Engineer: What is the target, and where on it does the binder sit?

Analyst: It is a DUF4426 domain-containing protein from Gammaproteobacteria; "DUF" marks a domain of unknown function. The binder is a nanobody, and both chains are numbered sequentially from their first residue. Each verdict here, like each structure, is a predictive model's reading of the interface, not a bench measurement. The site mixes a greasy patch (Leu53, Tyr61, Ile63, Leu71, Tyr116, Ile118) with an exposed Phe52 and charged residues such as Arg65, Lys67, Asp126 and Asp154.

Engineer: These are the two sequences we begin with.
Target: MNFAYRVFSAISLGLLLCFSAASQAQETPPVTATSKQFGNDTVHFSVLNTSFLTPQVARSYGIVRGKNKFLINVSVRRQSGPDNIALRATINGTQSDLIHRTPLDFREVIEQDAVYYIAEFAISNDERRDFRLQVNVDDKPSYDVQFIKMLYVDK
Starting nanobody, the first reference: EVQLVESGGGLVQAGGSLRLSCAASGFTVSSSNMYWYRQAPGKEREWVAAISMDGFTTYADSVKGRFTISRDNSKNTVYLQMNSLKPEDTAVYYCNVQNFIRLNTRLDYWGQGTQVTVSS

Computed backbone of the complex, before any changes:
Amino acid sequence: MNFAYRVFSAISLGLLLCFSAASQAQETPPVTATSKQFGNDTVHFSVLNTSFLTPQVARSYGIVRGKNKFLINVSVRRQSGPDNIALRATINGTQSDLIHRTPLDFREVIEQDAVYYIAEFAISNDERRDFRLQVNVDDKPSYDVQFIKMLYVDK
Amino acid sequence: EVQLVESGGGLVQAGGSLRLSCAASGFTVSSSNMYWYRQAPGKEREWVAAISMDGFTTYADSVKGRFTISRDNSKNTVYLQMNSLKPEDTAVYYCNVQNFIRLNTRLDYWGQGTQVTVSS
């Protein structure tokens, strides 16, 4: 049976897959959506090579496309009974190549039923990058997320 | 209607080569990001290679230097040339297109897959 088309949110927790069985670092350019749960709240995050955005999509968000340019996308959703709602948040984050740790400059995007935060950054070579996020919603303690991605630059 | 049809899989000895094809219809390959994934029995589907709409290519570390993704826009087809095949390359290989319509929303279509078996 052929596979039906599916619409994915970039912050999809999706069906796709919360397989907890990944025992090694996943090589997943150009898009991987991942999440971490904090009670009824879930922080969704993904890293994307901007050359995989259409020129039209990139322009609509003011994103510069490039083979060495990336964005990180972060959102928070709360399950409240039957409702899954988008939360506004304050995101403070860094990315590191194990030598330098650089702040990520997040900006808010509000669309229909979505609120998310994007930061752009660049890399010079194929590199493993360590990401650290502090996510604050309401007056709760910070939701801390750390993850590692292997990022690739097209040549 | 979007369709992706993979072909070219089969049984091959270690060290051999295969070329997979992905014939696309319902959209234009040259305006899309195209991907190859694979899934071995009992494992999660993993990304193998990608070609962006601008023609930039990128590869998973496990296949870099051995596999080449390419496309023929006149045939609306994407290829995966697989050289120096190893038993660990045994998997079902899937063609995939992911086109963003918004930054948080993408259309994501998969083919039905083609089996590649590498014997030692």

Engineer: The first step pairs F56N in CDR2 with L103Y in CDR3. What do the old residues do?

Analyst: Binder Phe56 packs against target Ser51, Lys67 and Asp154. Binder Leu103 fills the greasy patch, and its backbone hydrogen-bonds to Tyr61. Together, the mutations are expected to hurt, so the reference stands. The model finds no dependable placement for either new side chain. Tyr is probably too bulky and polar for the space Leu fills.

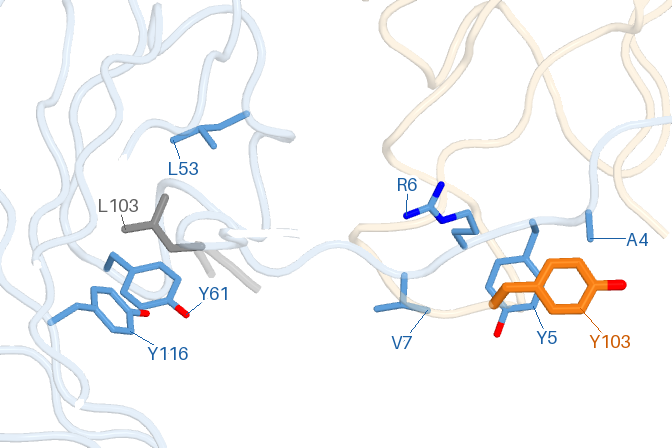
L103Y on the binder, laid onto the earlier design's pose, with the old side chain gray, the new one orange and target residues including Leu53, Tyr61 and Tyr116 blue. Dashes in these pictures mark polar contacts in a single prediction; a bond that most other predictions lack is treated as absent in the text.

Engineer: Next come N33L in CDR1 and N104Y in CDR3. Asn33's side chain hydrogen-bonds to the backbone of target Phe52, and Asn104 rests on target Tyr116. Does the swap pay?

Analyst: No, the prediction is that this step hurts, and the reference is unchanged. Neither new residue gets a reliable position. One likely cause is that Leu's side chain cannot make the hydrogen bond Asn33 made.

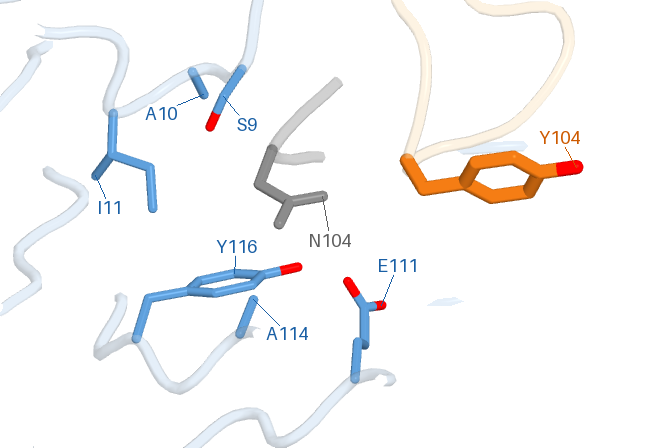
N104Y on the binder, laid onto the earlier design's pose, near target Glu111, Ala114 and Tyr116.

Engineer: Then T58I in CDR2 with L103D. Thr58 only grazes target Phe52, Tyr152 and Asp154, while Leu103 is the residue in the greasy patch.

Analyst: This pair, too, is expected to hurt, and we keep the reference. The modelled contacts are too uncertain to read, but L103D puts a negative charge among oily residues, which probably costs more than T58I could return.

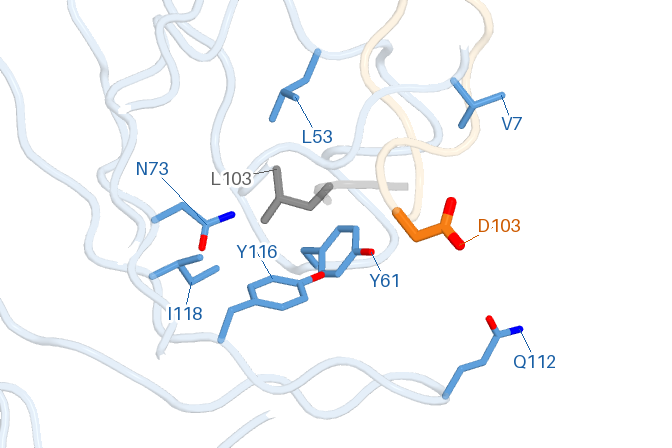
L103D on the binder, laid onto the earlier design's pose, near target Leu53, Tyr61, Tyr116 and Ile118.

Engineer: What about F56R with T105I? Phe56 still packs on Ser51, Lys67 and Asp154, and CDR3's Thr105 has only slight contact with target Val7 and Ser9.

Analyst: The model expects harm, so nothing carries forward. It gives no trustworthy position for Arg56 or Ile105. Arg could in principle attract Asp154, but it also brings positive charge close to Lys67, a plausible reason for the loss.

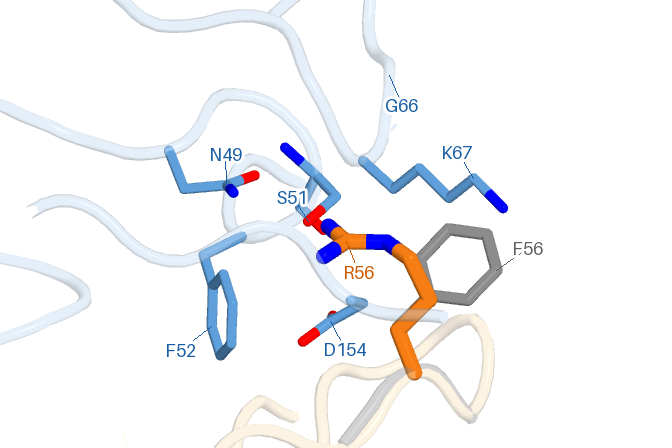
F56R on the binder, laid onto the earlier design's pose, near target Ser51, Lys67 and Asp154.

Engineer: The next step is N104D with Y109R, both in CDR3. Asn104 leans on target Tyr116; Tyr109 has no lasting target contact.

Analyst: The reference survives again, because these mutations are expected to hurt. No new contact can be read with confidence. Asp104 may suffer from adding negative charge to a neighborhood that includes target Glu111.

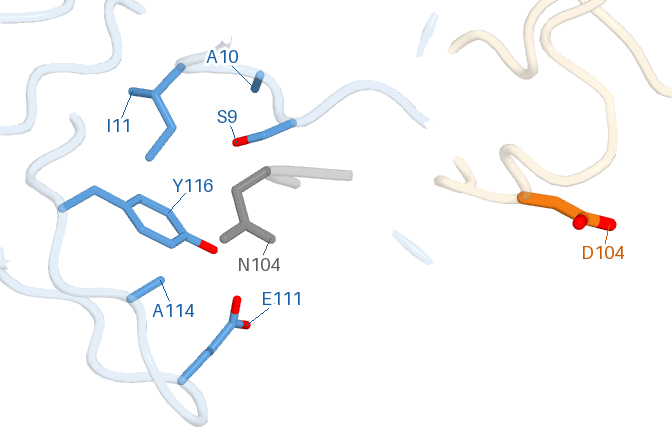
N104D on the binder, laid onto the earlier design's pose, near target Glu111, Ala114 and Tyr116.

Engineer: Now I51N in CDR2 and F100G in CDR3. Ile51 lightly touches target Phe52, and Phe100 packs on Leu48 and Leu53.

Analyst: Expected to hurt, with the reference kept. The new residues have no settled placement. Gly has no side chain to cover the two leucines, which likely explains at least part of the loss.

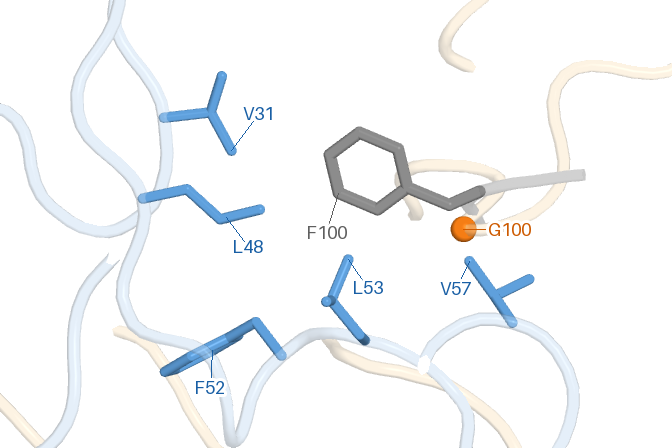
F100G on the binder, laid onto the earlier design's pose, near target Val31, Leu48 and Leu53.

Engineer: R106I and D108N change two more CDR3 positions. Arg106 makes faint contact with target Arg6 and Val31, Asp108 with Tyr5 and Arg6. What does the model say?

Analyst: This step is expected to help, by a large margin, and both mutations enter the reference. The pose shifts. Ile106 now packs on target Pro29 and Pro30 and pairs backbone to backbone with Thr28; Asn108 does the same with Gln26. Elsewhere, Gln98 reaches Val31, Phe100 reaches Pro30 and Ile101 reaches Glu27. Greasy Ile probably suits the prolines better than charged Arg, though the pair was not separated.

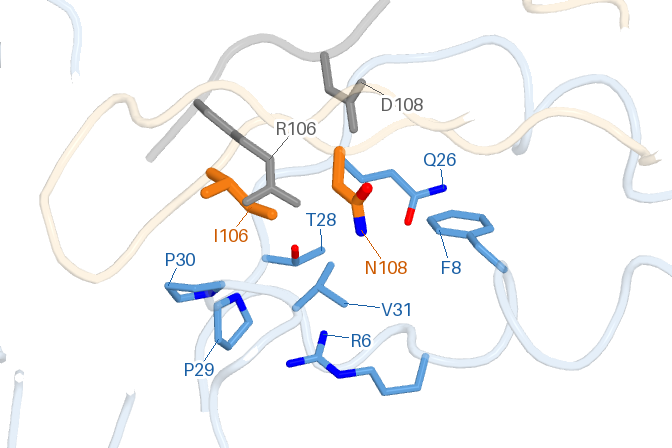
R106I and D108N on the binder, with target Gln26, Thr28, Pro29, Pro30 and Val31.

Engineer: From that new reference, Y35N in CDR1 joins F56W. Tyr35 packs on target Phe52, and Phe56 now touches Lys67, Val153, Asp154 and Lys155.

Analyst: They are expected to hurt, so neither is kept. In the shifted pose, Asn35 merely brushes Pro29 and Pro30, Trp56 keeps only Asp154 and Lys155, and Leu103 loses Leu71. Small, polar Asn likely gives up the aromatic contact with Phe52, but the share due to Trp is unknown.

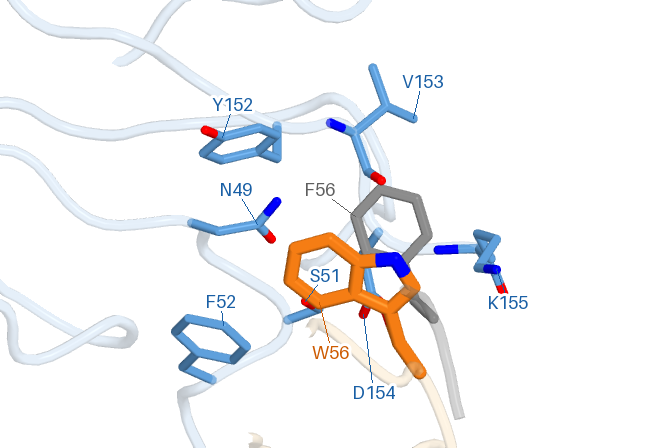
F56W on the binder, with target Phe52, Val153, Asp154 and Lys155.

Engineer: N33P with Y59F is next. Asn33 still holds the backbone of target Phe52, and CDR2's Tyr59 lightly touches Tyr152.

Analyst: The predicted harm is large, and the reference stays. Neither replacement is placed with any certainty. Like Leu before it, Pro has no side-chain group to restore the hydrogen bond to Phe52.

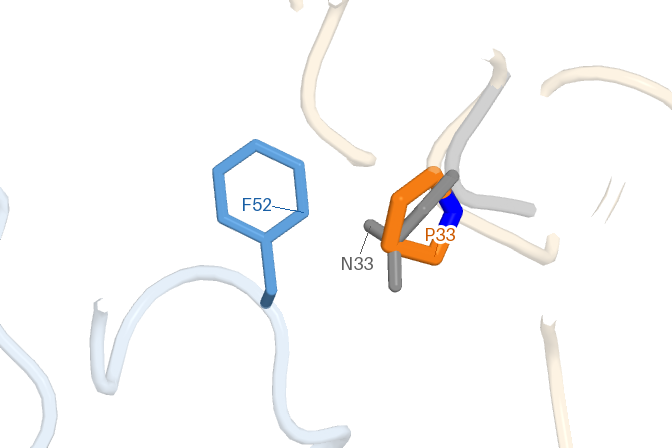
N33P on the binder, laid onto the earlier design's pose, near target Phe52.

Engineer: L103I is a gentle change, but it comes with I106N. Leu103 sits in the greasy patch, and Ile106 pairs with Thr28 and packs on the two prolines.

Analyst: Even so, the step is expected to hurt badly, and it is dropped. Ile103 keeps much of the patch but loses Leu53 and the backbone hydrogen bond to Tyr61. Asn106 just grazes Val31, and the contacts of Gln98 with Val31, Phe100 with Pro30 and Ile101 with Glu27 vanish as the pose moves. Polar Asn is probably a poor partner for the prolines.

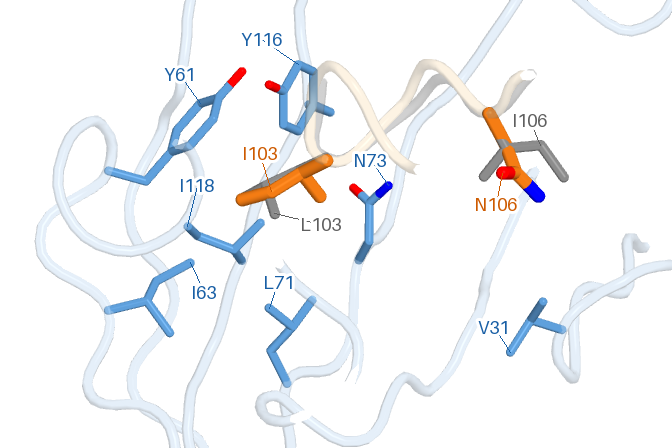
L103I and I106N on the binder, with target Val31, Tyr61, Ile63, Leu71 and Tyr116.

Engineer: D54W in CDR2 and I101D in CDR3 both alter charge. Asp54 forms a salt bridge with target Arg65; Ile101 packs on Glu27.

Analyst: Much worse, by the model's estimate: the pair is expected to hurt, and the reference holds. The new contacts remain unresolved. Charge offers a likely reason, since Trp54 cannot pair with Arg65 and Asp101 would face the like charge of Glu27.

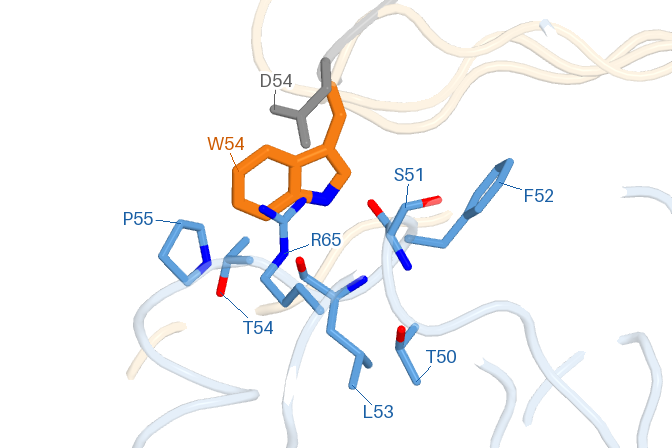
D54W on the binder, laid onto the earlier design's pose, near target Phe52, Thr54 and Arg65.

Engineer: F56R returns, this time with R102G. Phe56 touches Lys67, Val153, Asp154 and Lys155, while CDR3's Arg102 now has a salt bridge with Glu27.

Analyst: Again the mutations are expected to hurt, and strongly; the reference is unaltered. No firm contacts emerge for Arg56 or Gly102. Gly cannot replace the charge that pairs with Glu27, a probable contributor.

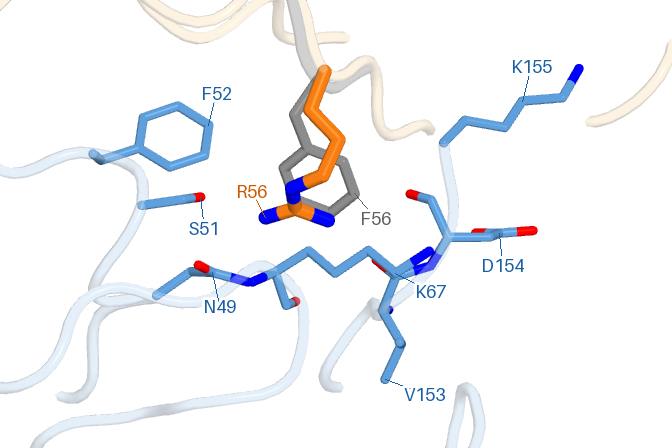
F56R on the binder, laid onto the earlier design's pose, near target Lys67, Val153, Asp154 and Lys155.

Engineer: Then S52N and T57H, both in CDR2. Ser52 packs on target Phe52, and Thr57 hardly meets Asp154.

Analyst: Here the mutations are expected to help, a plain gain, and both join the reference. Asn52 keeps Phe52 and adds hydrogen bonds to Ser51, including its backbone. His57 hydrogen-bonds to Asp154 through its own backbone, so the value of its side chain is unclear. Asn's longer polar side chain is the likelier source of new contacts, but the two were not tested apart.

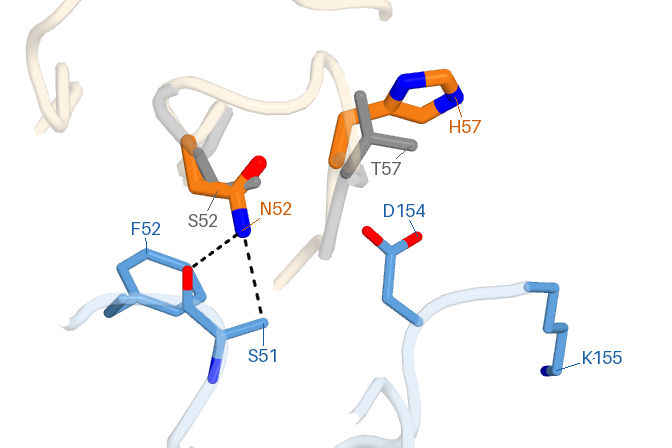
S52N and T57H on the binder, with target Ser51, Phe52, Asp154 and Lys155.

Engineer: F56P and H57N follow. Phe56 now packs on Lys67 and Asp154, next to that His57 backbone bond.

Analyst: A large loss is predicted, so this step is expected to hurt and the reference remains. Pro56 holds on to Asp154 but not Lys67, Asn57 has no stable partner, and the pose shifts. Pro is smaller than Phe and not aromatic, so it probably covers less of the target.

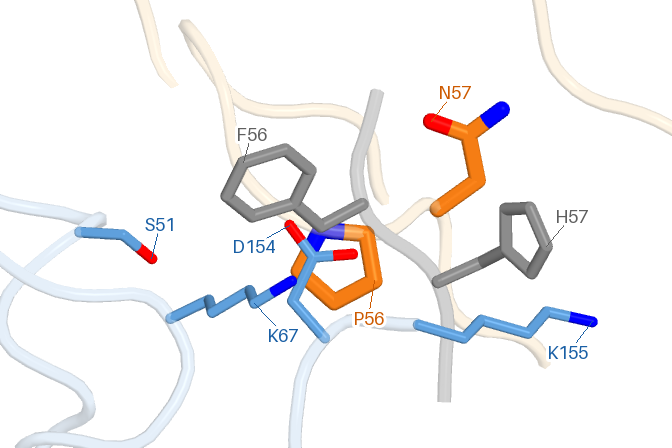
F56P and H57N on the binder, with target Ser51, Lys67, Asp154 and Lys155.

Engineer: Is I106L with Y109I any safer? Ile106 has the prolines and Thr28, and Tyr109 now packs on Ala25.

Analyst: Not in the model's view: it is expected to hurt badly, and the reference is retained. The pose moves, leaving Leu106 with a slight touch on Ala10 and Ile109 with one on Arg6. Tyr35 gains Pro30 and Asn52 gains a hydrogen bond to Asp154, yet these do not compensate. Leu is as greasy as Ile, so greasiness alone does not explain the result.

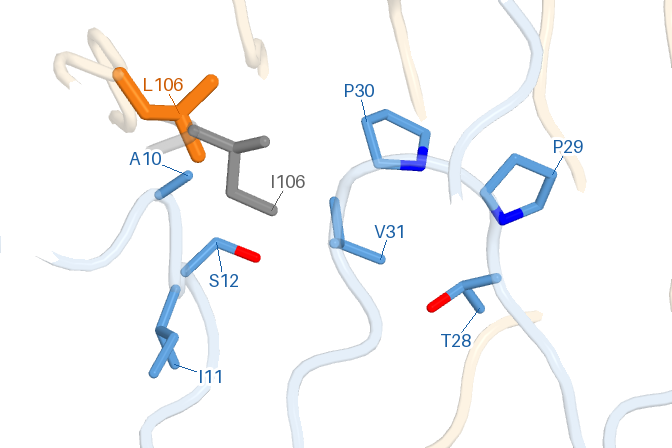
I106L on the binder, with target Ala10, Thr28, Pro29, Pro30 and Val31.

Engineer: And N52W with H57N? Asn52 holds Ser51 and Phe52, and His57's backbone holds Asp154.

Analyst: That is expected to hurt, again by a wide margin, and the reference stays. Neither new residue has a dependable pose. Trp is much larger than Asn and may simply crowd the spot.

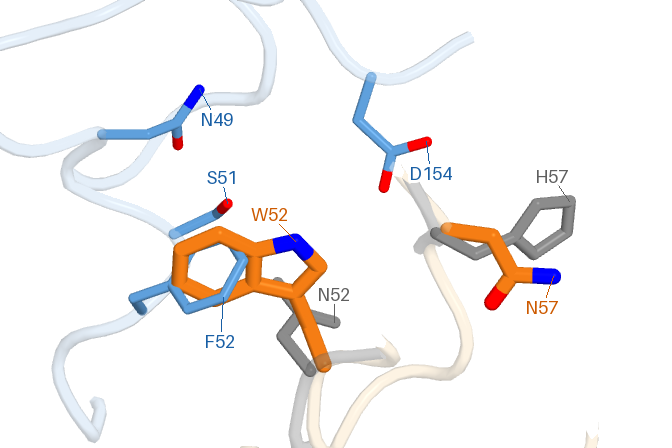
N52W and H57N on the binder, laid onto the earlier design's pose, near target Ser51, Phe52 and Asp154.

Engineer: So which design ends up best?

Analyst: The reference carrying R106I, D108N, S52N and T57H, which is predicted to be far better than the start.
Final nanobody: EVQLVESGGGLVQAGGSLRLSCAASGFTVSSSNMYWYRQAPGKEREWVAAINMDGFHTYADSVKGRFTISRDNSKNTVYLQMNSLKPEDTAVYYCNVQNFIRLNTILNYWGQGTQVTVSS

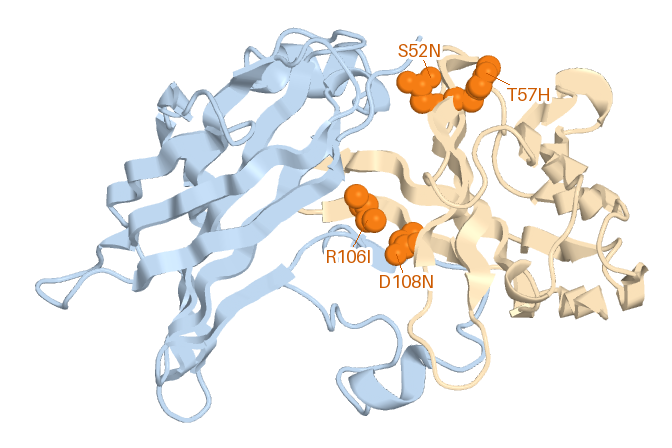
The whole final complex, with the target pale blue, the binder pale orange and the side chains that differ from the start shown as orange spheres.

Engineer: What does this target want from a binder?

Analyst: The predictions favor a greasy Leu at 103, in the patch around Tyr61 and Tyr116; Tyr, Asp and Ile all came up in losing pairs. At 106 they favor Ile beside Pro29 and Pro30, with backbone pairing to Thr28, and Asn at 108 accompanies the pairing with Gln26. Asn33 should keep its hydrogen bond to Phe52, and Asn52 looks useful against Ser51. An aromatic Phe suits 56, where Asn, Arg, Trp and Pro each sat in a losing step. Charges should match: Asp54 with Arg65, and Arg102 with Glu27. Avoid charge in the greasy patch, polar residues against the prolines, and the loss of Phe100's bulk over Leu48 and Leu53. Every step changed two residues, so these are leanings, not isolated effects, and whether the final design truly binds is unknown.